HypA is a bacterial metallochaperone that helps deliver nickel during hydrogenase maturation. The site considered here is a patch of strands and loops, bordered by the start of a helix, where hydrophobic side chains lie among charged ones.

Target sequence: MHERGLIAGVIAEVVERAGGGRVGRVVVTVGPEVDPLVVKTAWLSEVTGTTAETAELVVQETLDTMRCFTCGIEYEGGKLDPCPDCGRDGLVIRAAPEVALKSWDPA

Starting minibinder, 79 residues: DRAEERRYEEYFERILEALARFFEELRRGRGGFSREMLERYLEDFERVLEEFLERYPDSARARELMRRFLRLFRRFRAA

Computed backbone of the complex, before any changes:
């Protein structure tokens, strides 16, 4: 469970930063290849028994930064998205993390 | 799913072929790009393919692409 491991790491970081306090809200970002529903499901499984168990989870989608091999423009999207100007392949030059902690708030 | 996995594998193959062409053009002095830019592309490709292999660890095609890529990157570093 790749996503489960990533979200478990986010939970551990938030719990550590909360220093024993209860966590009220967590915002995570997901990259363009990650299904937010899979992340939400993994969250429910991994958060049980932690100080974040009752926190509201907000999942925000993010995009990669791509560069077209042919025309050189930079654009935001996923790896399978063609260049919006010419329709040819681009290479990712800045990958969004698959799952990352963006912010959190105490209860 | 398997259809989405194959789409990514085909994408990686096309990108690897493009990187190989960029390297040959750079070696011949014909490219309109820098060695530094190509190095960044190679490093980014490696990281993204490693992430794909973590998601699809049983992909024989992705493992073969990684082997081909590492041979290309080794040639790039030696040049």
């Amino acid at each position: 469970m790749h996503e489960r491991g990533l979200i478990a790491g986010v939970i551990a970081e938030v719990v550590e930063r909360a220093g024993g306090g209860r966590v009220g809200r967590v915002v995570v970002t997901v990259g363009p290849e990650v299904d937010p529903l899979v992340v939400k499901t993994a969250w429910l499984s991994e958060v049980t028994g932690t100080t974040a168990e009752t926190a509201e989870l907000v999942v925000q989608e993010t995009l990669d930064t791509m560069r077209c091999f042919t025309c050189g423009i930079e654009y935001e999207g996923g790896k399978l998205d063609p260049c919006p100007d010419c329709g040819r392949d681009g290479l990712v030059i800045r990958a969004a993390p698959e799952v990352a902690l963006k912010s959190w708030d105490p209860a | 799913d398997r259809a989405e996995e194959r789409r990514y594998e085909e994408y990686f193959e096309r990108i690897l072929e493009a990187l190989a062409r960029f390297f040959e053009e750079l070696r011949r002095g014909r490219g309109g790009f820098s060695r530094e830019m190509l190095e960044r592309y190679l490093e980014d490709f490696e990281r993204v393919l490693e992430e794909f292999l973590e998601r699809y660890p049983d992909s024989a095609r992705a493992r073969e692409l990684m082997r081909r890529f590492l041979r290309l990157f080794r040639r790039f570093r030696a040049a």

The structures are predictions, and every binding outcome is inferred from them rather than measured. Each design adds a mutation to the template, the best design so far, which at first is the starting sequence.

The first mutation, R7K, changes an arginine in the binder's first helix that rests against target Leu80. Predicted binding is unchanged, and the template keeps arginine. Lysine makes the same contact, probably because either residue can offer leucine the hydrocarbon part of its side chain.

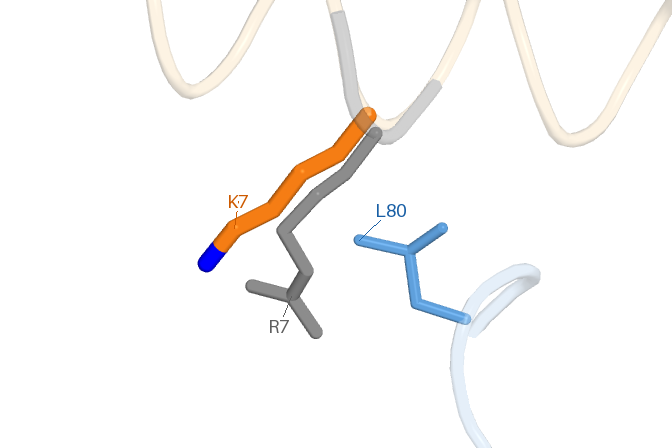
R7K beside target Leu80, with the old side chain in gray, the new one in orange and the target in blue. In every panel, a dashed line is a polar contact in that particular model; some don't hold up in repeat predictions, and the text doesn't count them.

In the second helix, Y41L replaces a tyrosine that hydrogen bonds to target Arg67 and lies against Arg67, Phe69 and Leu91. The mutation is predicted to diminish binding. No reliable bound arrangement emerges. Leucine is hydrophobic, but it may lack the reach and polar tip that this mixed surface favors.

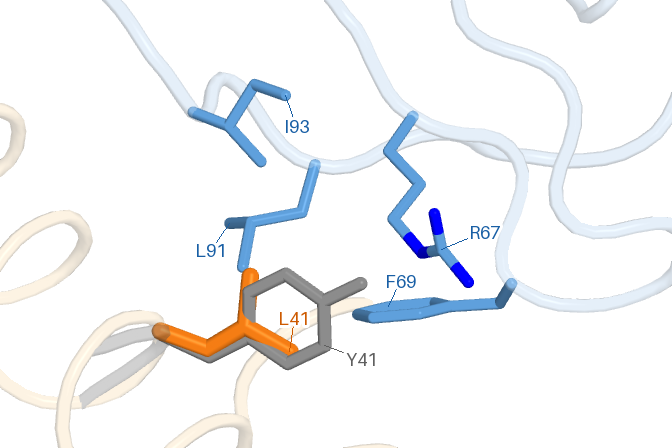
Y41L laid onto the template's pose, with target Arg67, Phe69, Leu91 and Ile93.

E54L removes a second-helix glutamate that sits near another negative charge, target Glu98. Expected affinity stays about the same, so the mutation is not kept. The leucine only grazes target His2. Relieving repulsion can help an interface, but this pair of charges apparently costs little.

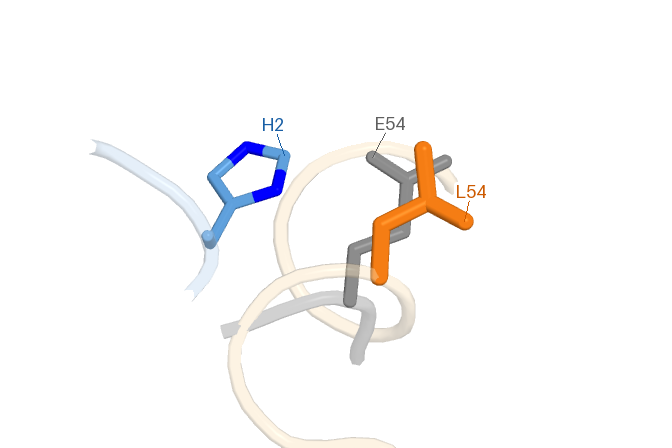
E54L with target His2.

F45L shrinks a second-helix phenylalanine that makes only marginal contact with target Leu91. The change is computed to be unfavorable, and the binder can no longer be placed with confidence. So faint a contact does not explain the result; the ring may instead support the binder's own fold.

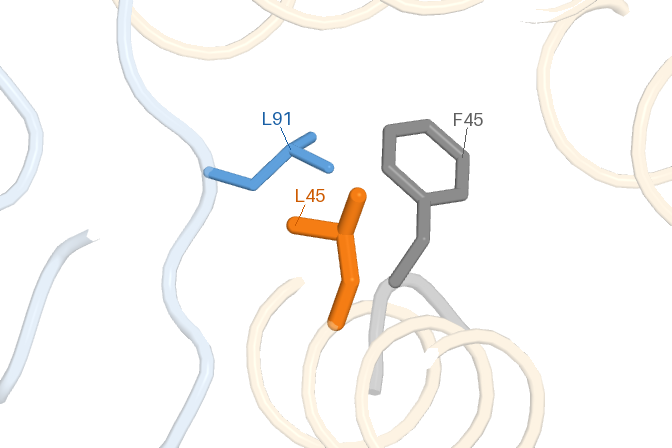
F45L with target Leu91.

Y11E alters a first-helix tyrosine that lies against target Lys79 and Leu80 and hydrogen bonds to the backbone of Gly90. Predicted binding is reduced, with no dependable model of the complex. Although glutamate might pair with a lysine, it has neither a broad ring for packing nor a hydroxyl to donate a hydrogen bond, and either loss could matter.

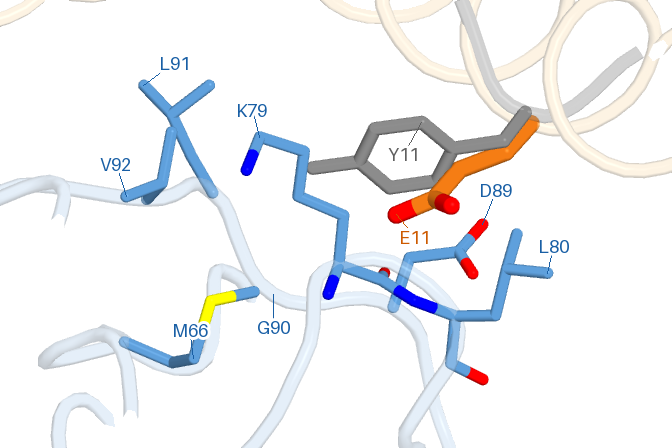
Y11E laid onto the template's pose, with target residues including Lys79, Leu80 and Gly90.

R47A trims a second-helix arginine that just brushes target Ala95. The mutation is computed to be neutral, and the template stands. Alanine makes no consistent target contact, while binder Glu51 now lies against the like-charged target Glu98. The arginine seems to contribute little in this setting.

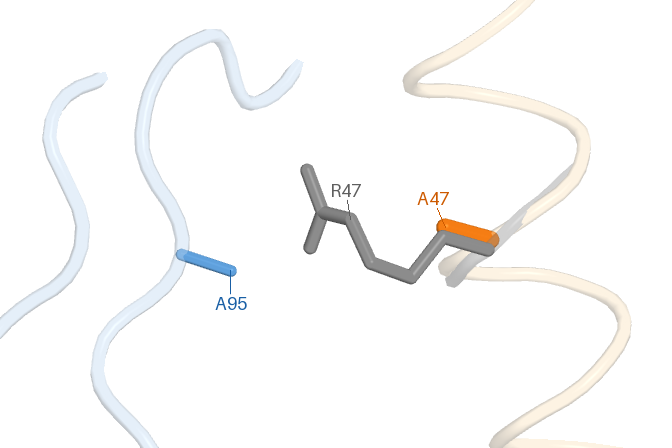
R47A with target Ala95.

In the first helix, L19D puts aspartate in place of a leucine that lightly touches target Phe69. This is expected to reduce affinity. The binder's placement becomes uncertain, plausibly because a charged group pays heavily for shedding water in nonpolar surroundings.

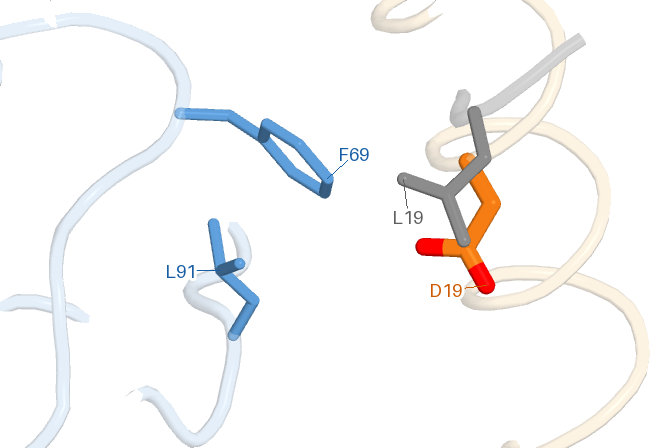
L19D with target Phe69 and Leu91.

D44E adds a methylene group to a second-helix aspartate that contacts target Ile93. The mutation is predicted to boost binding, and this design becomes the template. Glu44 lies along target Val92, Arg94 and Ala95 and hydrogen bonds to the Ala95 backbone. Elsewhere on the binder, Arg47 also bonds to that backbone, Glu51 approaches target Glu98, and Val48 loses contact with target Val92. Since the charge is the same, extra reach is the likely benefit.

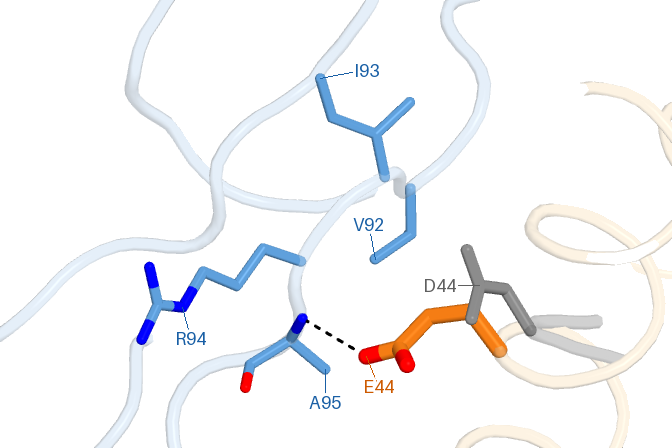
D44E with target Val92, Ile93, Arg94 and Ala95.

Y41M returns to binder Tyr41, which in this template hydrogen bonds to target Arg67 and rests on Leu91 and Ile93. Predicted binding is reduced. Methionine contacts target Phe69 and Leu91 but makes no bond to Arg67, and among other adjustments binder Arg47 loses its backbone hydrogen bond. A flexible hydrophobic chain appears to replace only part of what tyrosine supplies.

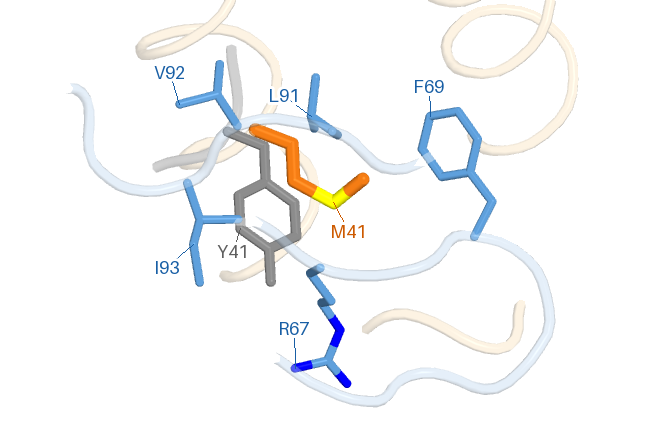
Y41M with target Arg67, Phe69, Leu91, Val92 and Ile93.

R14Y exchanges a first-helix arginine, salt-bridged to target Asp89, for tyrosine. The change is computed to be strongly unfavorable and yields no trustworthy docking arrangement. A neutral ring cannot form the salt bridge, which suggests that charge pairing helps position this helix, although the ring's bulk could also interfere.

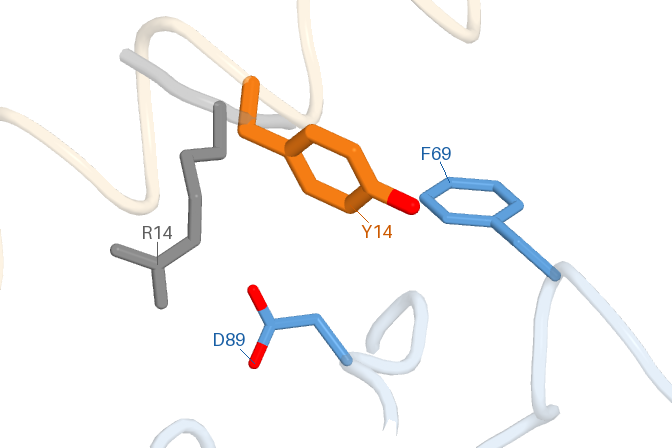
R14Y with target Phe69 and Asp89.

Y11K substitutes lysine for the binder tyrosine that covers target Lys79 and Leu80 and bonds to the Gly90 backbone. It is expected to reduce affinity sharply. Lysine hydrogen bonds to the backbones of Lys79 and Gly90 and contacts Leu80 and Asp89, but the binder shifts. Its Tyr8 leaves target Glu33, its Tyr41 trades target Leu91 and Ile93 for Phe69, and its Arg40 nears the like-charged target Arg67. Local hydrogen bonds apparently cannot compensate for losing the ring and disturbing the wider interface.

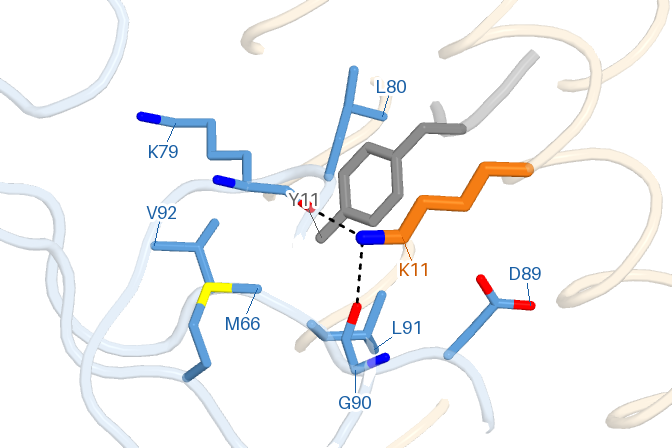
Y11K among target residues including Lys79, Leu80, Asp89 and Gly90.

Y41F removes only the hydroxyl from binder Tyr41, which bonds to target Arg67 while contacting Leu91 and Ile93. The mutation is predicted to diminish binding. Phenylalanine sits against all of these residues but cannot make the hydrogen bond, so the hydroxyl seems to add something beyond the ring's packing.

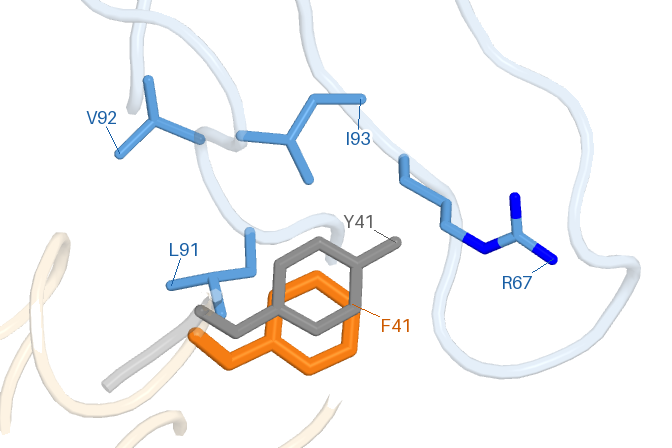
Y41F with target Arg67, Leu91, Val92 and Ile93.

Y11Q places a neutral amide where binder Tyr11 meets target Lys79, Leu80 and the Gly90 backbone. Predicted binding is greatly reduced, and the complex has no well-supported geometry. Acidic, basic and neutral polar replacements have now all fallen short, pointing to tyrosine's shape and packing rather than to a problem with any one charge.

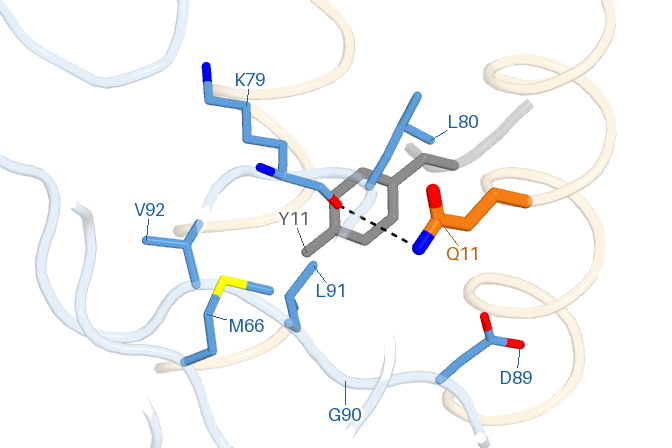
Y11Q among target residues including Lys79, Leu80 and Gly90.

I15V shortens a first-helix isoleucine that presses against target Phe69 and Leu91. Predicted binding is improved, and the mutation joins D44E in the template. Valine only skims target Phe69, Gly90 and Leu91, while binder Glu44 gains contact with target Ile93 and binder Glu54 is no longer close to target Glu98. The lighter local contacts do not explain the gain; perhaps a smaller side chain lets the rest of the interface settle.

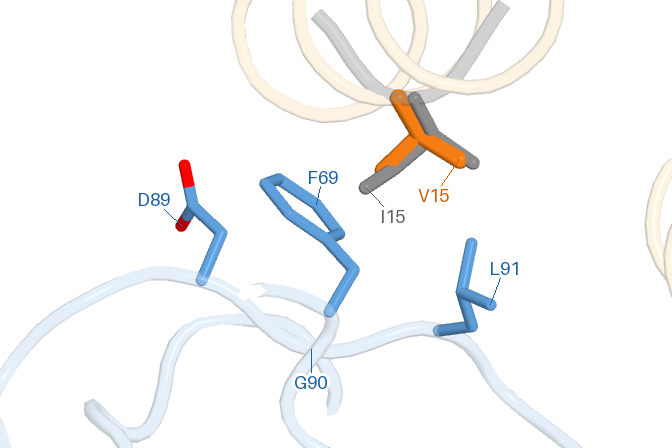
I15V with target Phe69, Asp89, Gly90 and Leu91.

Y41F is now made in the updated template, where binder Tyr41 lies against target Arg67, Leu91 and Ile93 without a modelled hydrogen bond. The mutation is computed to be strongly unfavorable. Phenylalanine keeps the Leu91 and Ile93 contacts but loses Arg67, and binder Glu54 is again near target Glu98. A broken hydrogen bond therefore cannot be the whole explanation at this position. The hydroxyl may help engage Arg67 through its reach and polarity more generally.

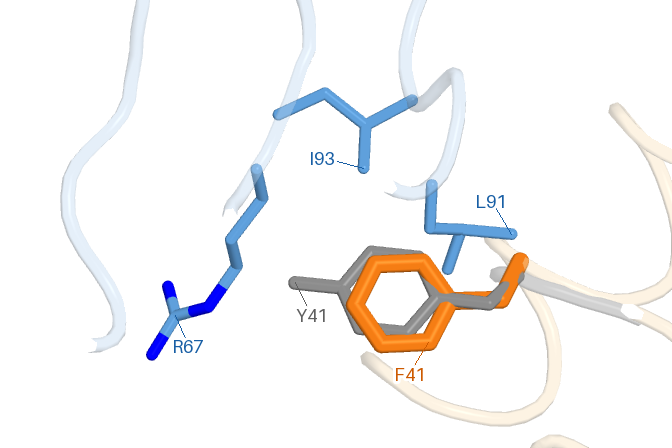
Y41F with target Arg67, Leu91 and Ile93.

Y8N replaces a first-helix tyrosine that spans target Glu33, Lys79 and Leu80. It is predicted to diminish binding markedly, leaving the binder without a convincing placement. Asparagine is probably too short and polar to cover the same surface.

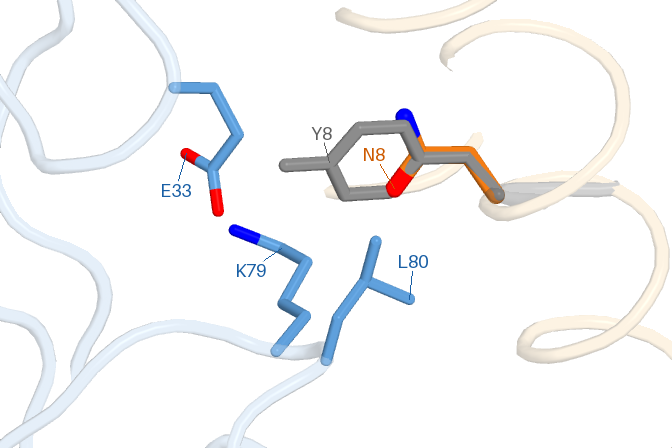
Y8N laid onto the template's pose, with target Glu33, Lys79 and Leu80.

L19F enlarges binder Leu19, which has no consistent target contact in this template. The mutation is expected to enhance affinity and is retained. Phenylalanine reaches target Leu91 and packs against it. Together with the aspartate result, this suggests a nonpolar space that a larger hydrophobic side chain fills more completely.

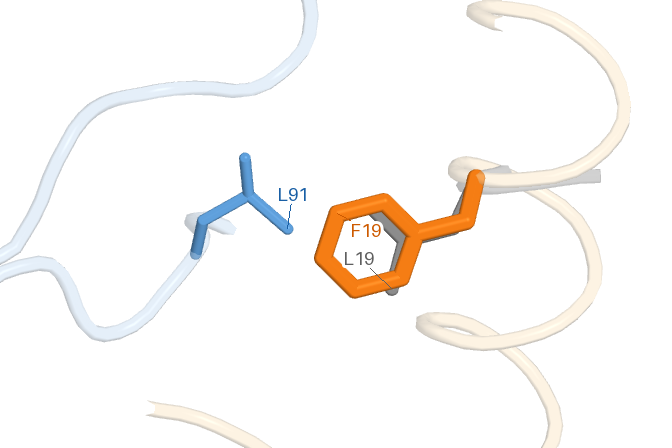
L19F with target Leu91.

The best design overall combines D44E, I15V and L19F. Its predicted binding is greatly improved over that of the starting design, and its interface is modelled with confidence.

Final sequence: DRAEERRYEEYFERVLEAFARFFEELRRGRGGFSREMLERYLEEFERVLEEFLERYPDSARARELMRRFLRLFRRFRAA

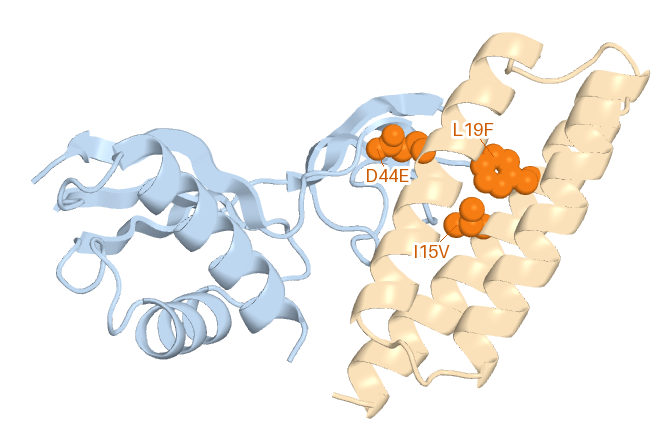
The final complex, with the target in pale blue, the binder in pale orange and the side chains changed by I15V, L19F and D44E as orange spheres.

Against this HypA site, the predictions favor aromatic packing supported by well-placed polar groups. On the binder's first helix, Tyr8 and Tyr11 cover target Lys79 and Leu80, Tyr11 also bonds to the target Gly90 backbone, and Arg14 supplies a positive partner for target Asp89. Around target Phe69 and Leu91, the preferred hydrophobic size depends on position: a small valine at binder position 15 and a large phenylalanine at 19. On the second helix, the predictions favor tyrosine, complete with its hydroxyl, at position 41 against target Arg67, Leu91 and Ile93, and glutamate at 44, long enough to reach the target Ala95 backbone.

Binder positions 7, 47 and 54 tolerate the mutations tried in the starting design, without predicted gain. The predictions argue against exchanging the binder's Tyr8 or Tyr11 for nonaromatic polar residues, making Tyr41 purely hydrophobic, giving up the Arg14 salt bridge, placing an acid at position 19, or shrinking Phe45, however little of the target it appears to touch.